# Fitting a minibinder to a VapC ribonuclease

A protein surface that mixes oily and charged side chains poses a double problem: a partner must cover the nonpolar groups without stranding the charges beside them. The site considered here, on a VapC toxin family PIN domain ribonuclease from Balneolaceae, is such a surface. The binder is a helical protein of 85 residues.

Target sequence: MKILIDSDVCIDFLTGRAPHFMYSQKLFWKAENNQLDAVVSPESFSNIFYVLRKFYTSEHIITKLNGMRSLVEVANLNGSVIDQALNAGWSDFEDAIQHFYAIDSSCEAIITRNLRDYKKAKLQVFTPFELIEQL

Starting binder sequence: SRLSRFYSGLTLEDALEHGRRFAEETDPDDEDGRAVFQLQATAIVKKASTPEDKKAAQEFLDEYVKDPEERKEILEEAKREKAEQ

Predicted structure:
């Protein structure tokens, strides 16, 4: 099963601070064991770095991102994803970008902390808990 | 393991935070949860270098790794990973 993991779930994995982060850890365990094919967008790496700067040094963040990078594929940059997101009419532009990266990468689902962010998605959307419970 | 490499890259403070929270939230009968926990515990032991670090790692093992066989396996794995560096 090929899945796109959004930035918030990645942050949960990387920080260990969110309530119930246990399922983000187990999600990446499934990726480690090739039970999932995990995809992360290139924009997520930039957004994660920006968010984590409030808590960690740049060197520490790069170390964390290198660890995550070894567990995932990175979605391909292309203008079609951006064009579709710009024209989709979603209230949150970043979430629209994630959705179209998931489509462009042939993902079967998007994994998110908050299903409401992806109400307009044309893919299945799960929380980490929901996905882990189905596996 | 790639995930083991991730946990080994954390600072000891971060690794202890991850390990404590994970142990408190995971079900003892969850095989995947226990596997992830063993990677975290191994990383904690591996990273402990000062006497103060080793005391903190020992306190973590005393609290969260009650089974002597599991503790032995974690200690042996940490030694093996150190030797590979």
């Amino acid at each position: 099963m090929k899945i796109l993991i959004d930035s918030d779930v990645c942050i949960d994995f990387l920080t260990g601070r969110a309530p119930h982060f246990m399922y983000s850890q187990k999600l990446f365990w499934k990726a480690e064991n090739n039970q999932l094919d995990a995809v992360v967008s290139p924009e997520s790496f930039s957004n994660i770095f920006y968010v984590l700067r409030k808590f960690y040094t740049s060197e520490h963040i790069i170390t964390k991102l290198n660890g995550m990078r070894s567990l995932v594929e990175v979605a391909n940059l292309n203008g079609s994803v951006i064009d579709q997101a710009l024209n989709a009419g979603w209230s949150d532009f970043e979430d629209a970008i994630q959705h179209f990266y998931a489509i462009d990468s042939s993902c079967e689902a998007i994994i998110t902390r908050n299903l409401r962010d992806y109400k307009k998605a044309k893919l299945q959307v799960f929380t980490p808990f929901e996905l882990i419970e189905q596996l | 393991s790639r995930l083991s490499r991730f946990y080994s890259g954390l600072t000891l403070e971060d690794a202890l935070e991850h390990g404590r929270r994970f142990a408190e939230e995971t079900d003892p009968d969850d095989e995947d949860g226990r596997a992830v926990f063993q990677l975290q515990a191994t990383a904690i032991v591996k990273k402990a270098s000062t006497p103060e670090d080793k005391k903190a790692a020992q306190e973590f093992l005393d609290e969260y790794v009650k089974d002597p066989e599991e503790r032995k396996e974690i200690l042996e794995e940490a030694k093996r990973e150190k030797a590979e560096q």

Every structure and binding effect described here comes from calculation, not experiment.

The site is mostly helical, with aromatic residues (target F13, F21 and W29) set among lysines (target K26, K30 and K64) and a glutamate (target E32). The binder meets it with its first three helices and their connecting loops. Each round makes one or more replacements in the template, the best design so far. Target residues are labelled as such, and all others belong to the binder.

## Round 1: R2F, T11N and A35D

Predicted affinity with R2F, T11N and A35D is severely compromised. In the template, R2 of helix 1 forms a salt bridge with target E32 and hydrogen-bonds to the backbone of target E32 and S70. Loop residue T11 rests on target H60, and A35 of helix 3 on target W29. The variant has no reliable binding pose. Losing the salt bridge or placing a carboxylate against an aromatic ring could each contribute.

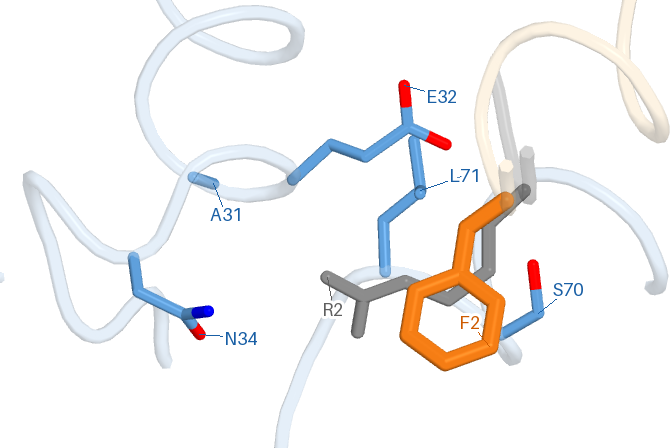
R2F near target E32, S70 and L71, with the old side chain gray, the new one orange and target residues blue. Dashes in these pictures mark polar contacts in a single prediction; the text goes by what most predictions agree on, which may be fewer bonds.

## Round 2: R2E, L3T and Y7E

Introduced into the template, R2E, L3T and Y7E produce a large predicted loss of binding. All lie in helix 1, where L3 lies against target F13 and W29, and Y7 hydrogen-bonds to target Q25. No convincing complex emerges. Glutamate at position 2 would face the like charge of target E32, and threonine offers less nonpolar surface than leucine, but these effects cannot be separated.

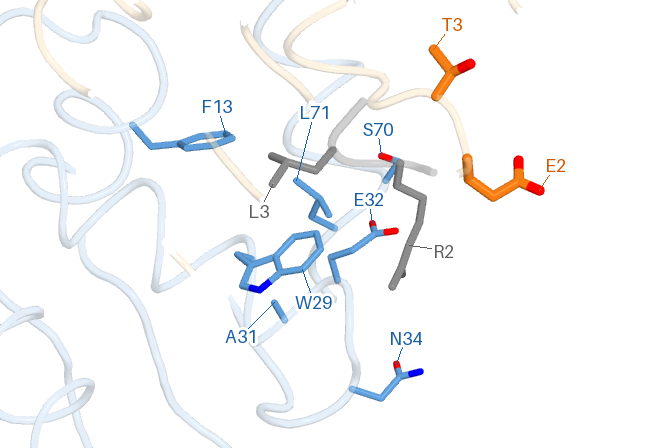
R2E and L3T near target F13, W29 and E32, with the variant laid onto the template's pose.

## Round 3: R2T, R21I and F22Y

Together, R2T, R21I and F22Y sharply lower the computed affinity. In helix 2, R21 donates hydrogen bonds to the backbone of target G16 and R17, which an isoleucine side chain cannot do. F22 nestles against target F21, M22 and Q25, where tyrosine would add a hydroxyl. With R2 also gone and the pose uncertain, no single cause stands out.

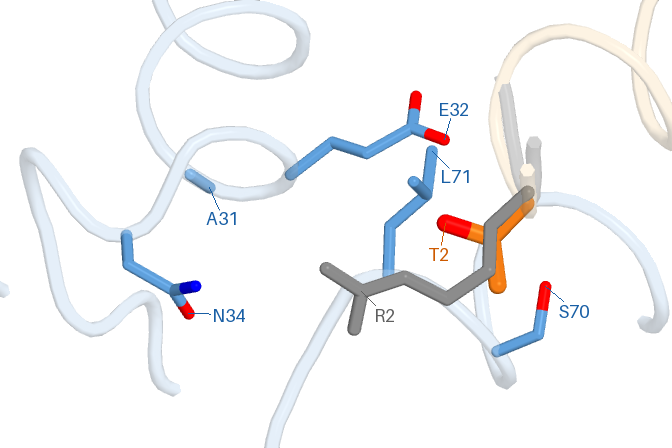
R2T beside target E32, S70 and L71.

## Round 4: F6S

With F6S in place, the binder is predicted to bind far less well. The F6 ring projects from helix 1 onto target F13, L14, K64 and G67. Serine is small and polar, and this replacement alone leaves no dependable pose. The buried ring is therefore probably an anchor of the interface.

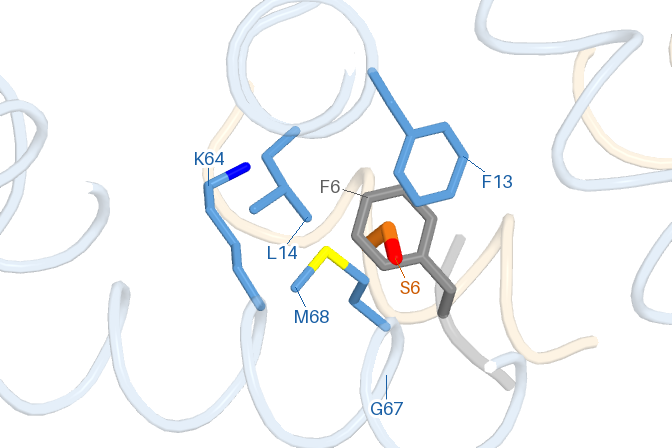
F6S among target F13, L14, K64 and G67.

## Round 5: L10V, E25R and D32N

Swap in L10V, E25R and D32N, and the modelled binder ends up much weaker. Loop residue L10 leans on target K64, and E25 of helix 2 on target F21 and M22. D32 of helix 3 hydrogen-bonds to target W29 and pairs with target K30. The variant cannot be placed with confidence. Removing two acids and adding an arginine may suit this lysine-bearing surface poorly.

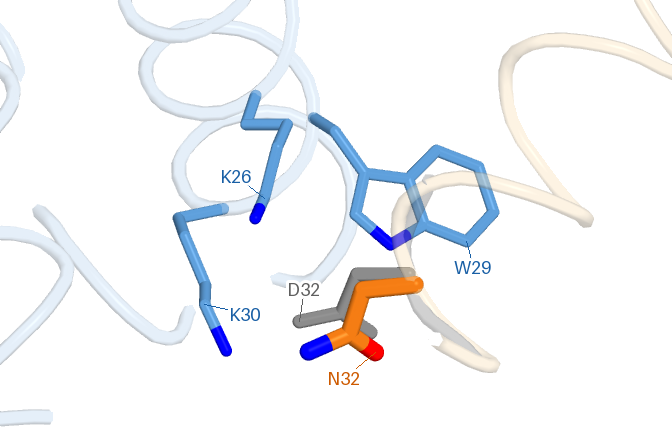
D32N near target K26, W29 and K30, with the variant laid onto the template's pose.

## Round 6: D14W

Predicted affinity with D14W is greatly reduced. D14, in helix 2, forms a salt bridge with target K64, whereas tryptophan lies against target Y56. L10 also loses touch with target K64, and R21 with target R17. The new aromatic contact apparently cannot repay the lost charge pair and the disturbance nearby.

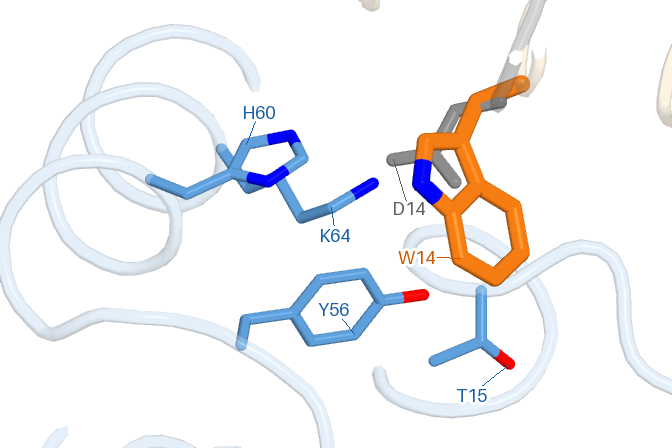
D14W near target Y56, H60 and K64.

## Round 7: Y7W, E25D and D32S

Adding Y7W, E25D and D32S to the template brings a steep fall in computed binding. Tryptophan lacks the hydroxyl that Y7 offers target Q25, aspartate has less reach toward target F21 and M22, and serine cannot form a salt bridge with target K30. No trustworthy pose remains to show which matters most.

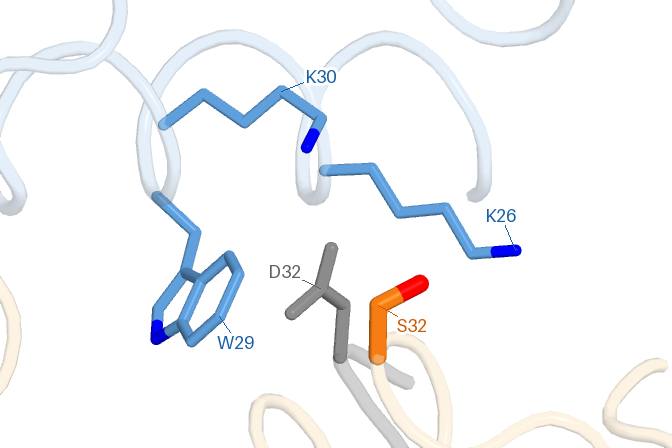
D32S beside target K26, W29 and K30.

## Round 8: R2Y

R2Y lowers predicted affinity by a wide margin. Tyrosine still lies against target E32, S70 and L71, and the main chain keeps its hydrogen bond to target E32. The salt bridge and arginine's bonds to the target backbone disappear, as does the more distant bond from D32 to target W29. Filling the space thus seems insufficient: position 2 appears to need arginine's charge and hydrogen-bond donors, consistent with rounds 1 to 3.

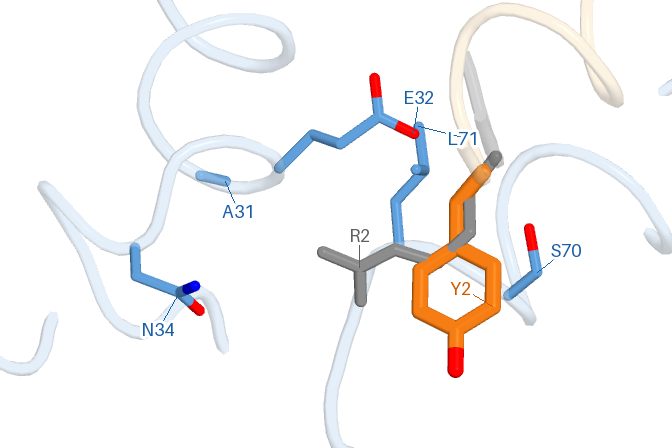
R2Y against target E32, S70 and L71.

## Round 9: V36Y

Carrying V36Y, the binder is expected to bind less well. V36 of helix 3 touches target W29, and tyrosine reaches target Q25 as well. Although R2 gains a bond to the backbone of target A31, Y7 no longer lies against target Q25, R21 loses its packing with target R17, and D32 loses its hydrogen bond to target W29. The larger ring may crowd its neighbours.

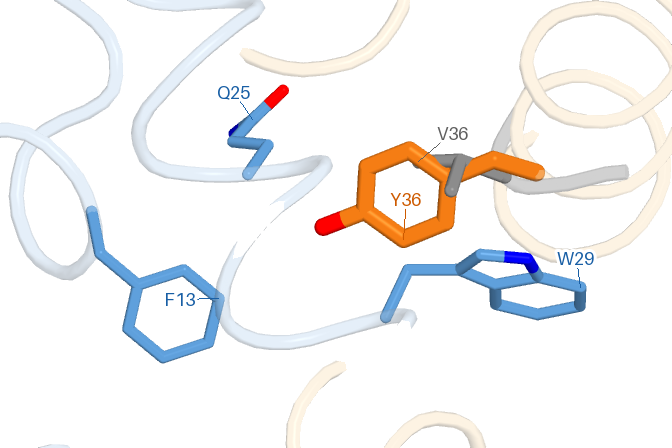
V36Y near target F13, Q25 and W29.

## Round 10: S1Q, F22Y and D32H

Substitute S1Q, F22Y and D32H, and a far weaker binder is predicted. The terminal S1 only grazes target E32. Tyrosine again adds a polar group where F22 meets target F21 and M22, while histidine removes the negative charge facing target K30. The binding geometry becomes uncertain, and the loss belongs to the set as a whole.

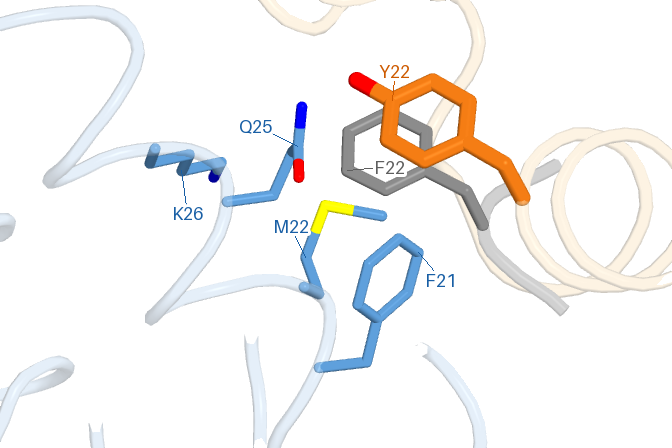
F22Y beside target F21, M22 and Q25.

## Round 11: D14S, R21F and E25L

Computed affinity with D14S, R21F and E25L is badly compromised. Along helix 2, the new phenylalanine still touches target F21, and the leucine still touches target F21 and M22. However, serine makes no lasting contact in place of the salt bridge to target K64, and the bonds to the backbone of target G16 and R17 vanish. Nonpolar contact seems a poor substitute for these polar links.

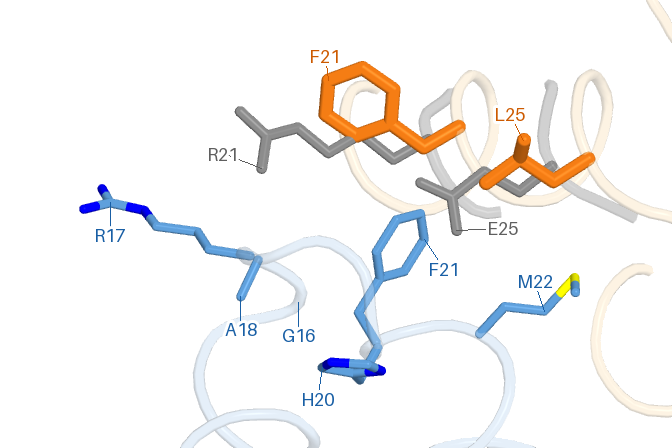
R21F and E25L near target G16, R17, F21 and M22.

## Round 12: R2M, G9A and D32F

In the template, R2M, G9A and D32F cause a large predicted drop in binding. Alanine adds a methyl group where G9 of helix 1 brushes target T63. Methionine and phenylalanine are uncharged, so neither can maintain the salt bridges to target E32 and K30. That is a plausible explanation, though no settled pose is available to support it.

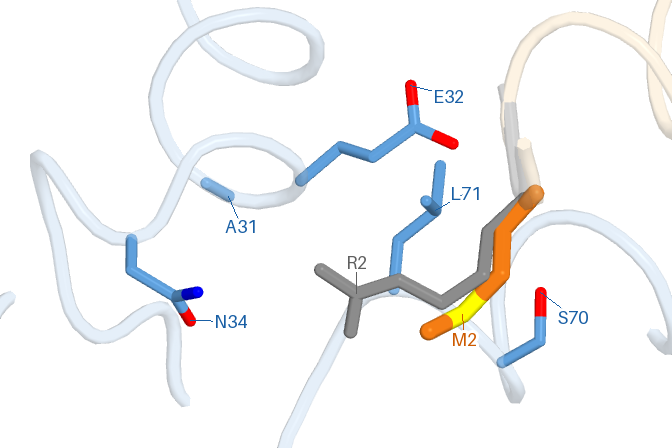
R2M near target E32, S70 and L71.

## Round 13: L3F, Y7F and L10A

The combination of L3F, Y7F and L10A strongly reduces modelled affinity. It puts a bulkier group against target F13 and W29, removes the hydroxyl facing target Q25, and shortens the side chain resting on target K64. Each retains hydrophobic character, yet together they yield no credible complex, suggesting that shape or hydrogen bonding also matters here.

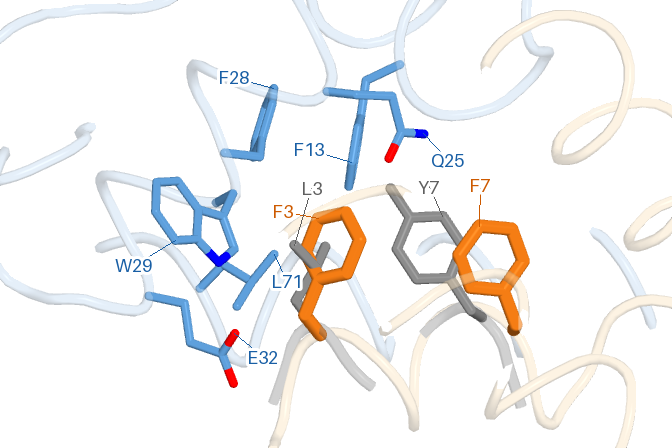
L3F and Y7F near target F13, Q25 and W29.

## Round 14: L10F

With L10F, the binder is predicted to hold the target less tightly. Leucine sits against target K64, while phenylalanine only skims target L14, H60 and K64. A larger side chain need not make a closer fit, and the rigid ring may seat less readily in this loop position.

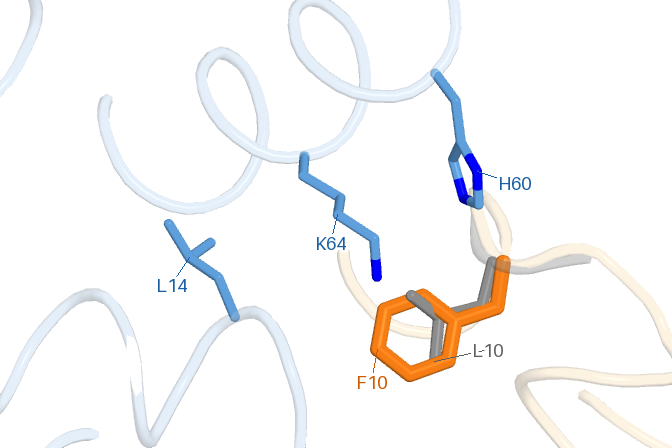
L10F near target L14, H60 and K64.

## Round 15: L10F, E25H and D32N

Swap in L10F, E25H and D32N, and the computed result is a weaker binder. This time F10 does rest on target K64, and D14 gains contact with target H60. H25 touches target A18 and M22 instead of target F21 and M22, and R21 lets go of target R17. N32 stays against target W29 but loses both the hydrogen bond and the salt bridge to target K30. Since a pose survives, D32N alone is unlikely to explain its disappearance in round 5.

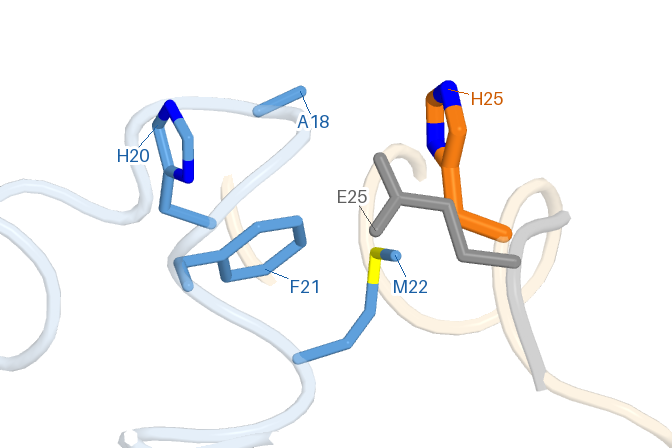
E25H beside target A18, F21 and M22.

## Round 16: Y7F, F22L and G33P

Predicted affinity with Y7F, F22L and G33P is much diminished. The hydroxyl facing target Q25 goes, as does the ring against target F21 and M22. Proline replaces a glycine in helix 3 that lightly touches target K26, and may constrain the backbone there. With no firm pose, the causes remain entangled.

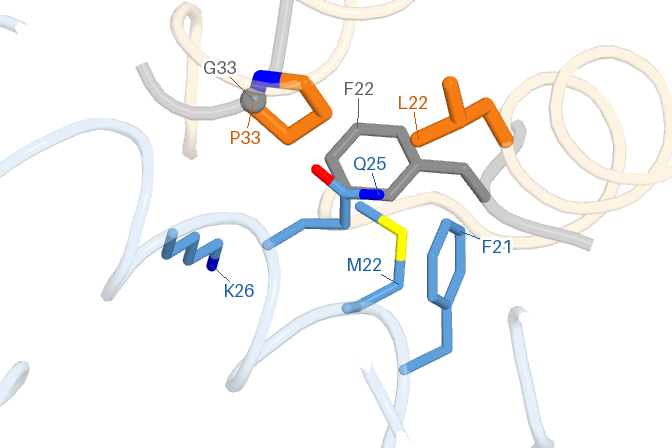
F22L and G33P near target F21, M22, Q25 and K26.

## Round 17: D14E, A23G and Q40M

Introduced together, D14E, A23G and Q40M produce a predicted gain in binding, and this variant becomes the template. Glutamate keeps the salt bridge to target K64, which tryptophan and serine gave up, and its longer side chain also hydrogen-bonds to target H60. M40 in helix 3 settles against target Q25, which glutamine scarcely reached. Position 23 in helix 2 has no stable target contact before or after.

Meanwhile Y7 and L10 lose their packing with target Q25 and K64 respectively, and H18 loses its bond to the backbone of target T15. The new contacts plausibly outweigh these losses, but no replacement can be credited individually.

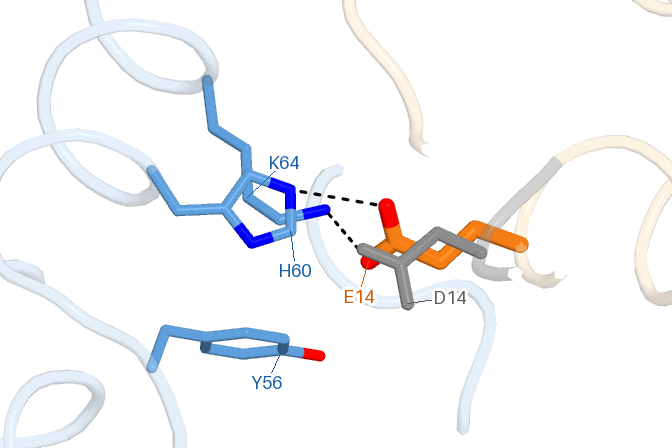
D14E near target Y56, H60 and K64.

## Round 18: I74V

I74V leaves predicted affinity essentially unchanged. Position 74 lies in helix 5, where neither side chain engages the target, so trimming a methyl group has little obvious bearing on the interface. E14 gains packing with target H60, without evident benefit. The template keeps I74.

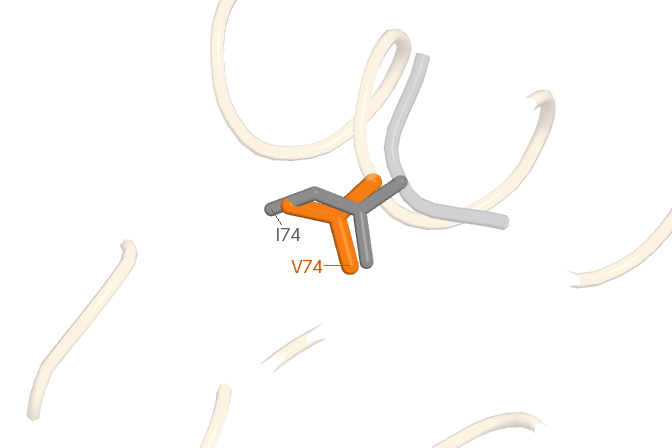
I74V, with no target residue close enough to be drawn.

## Round 19: H18F

With H18F in place, the binder is predicted to bind better, and the replacement is kept. In the current template, H18 of helix 2 contacts only target F21. Phenylalanine spreads across target T15, G16, F21 and Q25, while E14 packs against target H60 and R21 gains a bond to the backbone of target G16. Histidine's own hydrogen bond was already lost in round 17, so a larger nonpolar ring probably improves the fit at little polar cost.

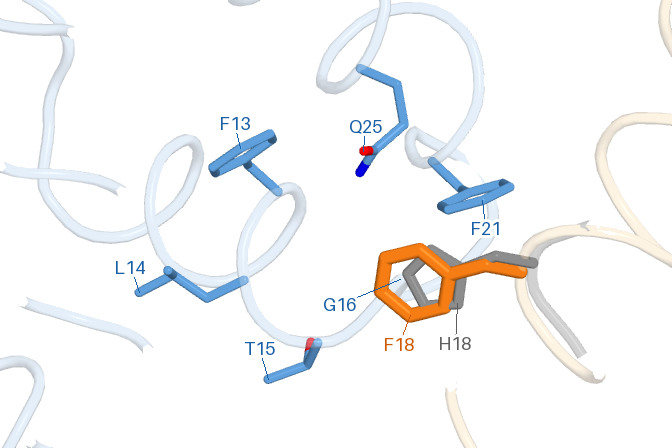
H18F among target T15, G16, F21 and Q25.

## What the target asks of a binder

The best design carries D14E, H18F, A23G and Q40M. It is predicted to bind far better than the starting design, with a confidently modelled interface.

Final binder sequence: SRLSRFYSGLTLEEALEFGRRFGEETDPDDEDGRAVFQLMATAIVKKASTPEDKKAAQEFLDEYVKDPEERKEILEEAKREKAEQ

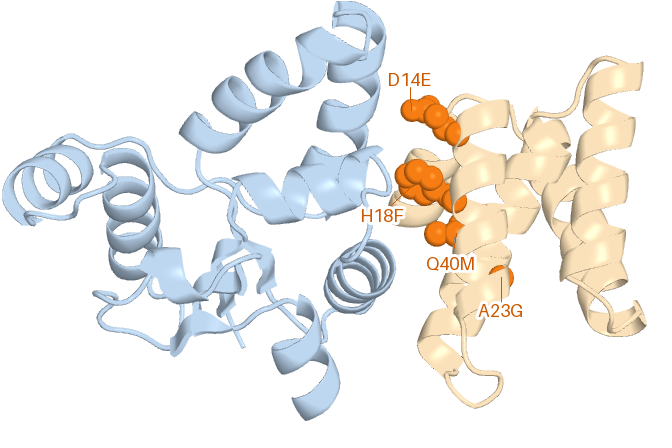
The final complex, with the target pale blue, the binder pale orange and side chains that differ from the start shown as orange spheres.

The predictions favor well-fitted nonpolar groups accompanied by specific charge pairs. Single replacements give the clearest evidence: arginine at position 2 for target E32 and the nearby backbone, phenylalanine at 6 against target F13 and L14, and phenylalanine at 18 beside target F21. Position 14 favors an acid facing target K64, with glutamate also reaching target H60.

Other preferences rest on combined replacements or on contacts alone. L3, A35, V36 and L39 cover target W29, while F22 and E25 lie against target M22. Y7 hydrogen-bonds to target Q25, M40 rests against it, and R21 bonds to the backbone of target G16. D30 and D32 supply negative charges for target K26 and K30.

The predictions argue against trading salt bridges for hydrophobic bulk, shrinking F6 to a small polar residue, or putting aromatic rings at positions 10 and 36. Added size is favored where it extends contact while preserving the surrounding polar links.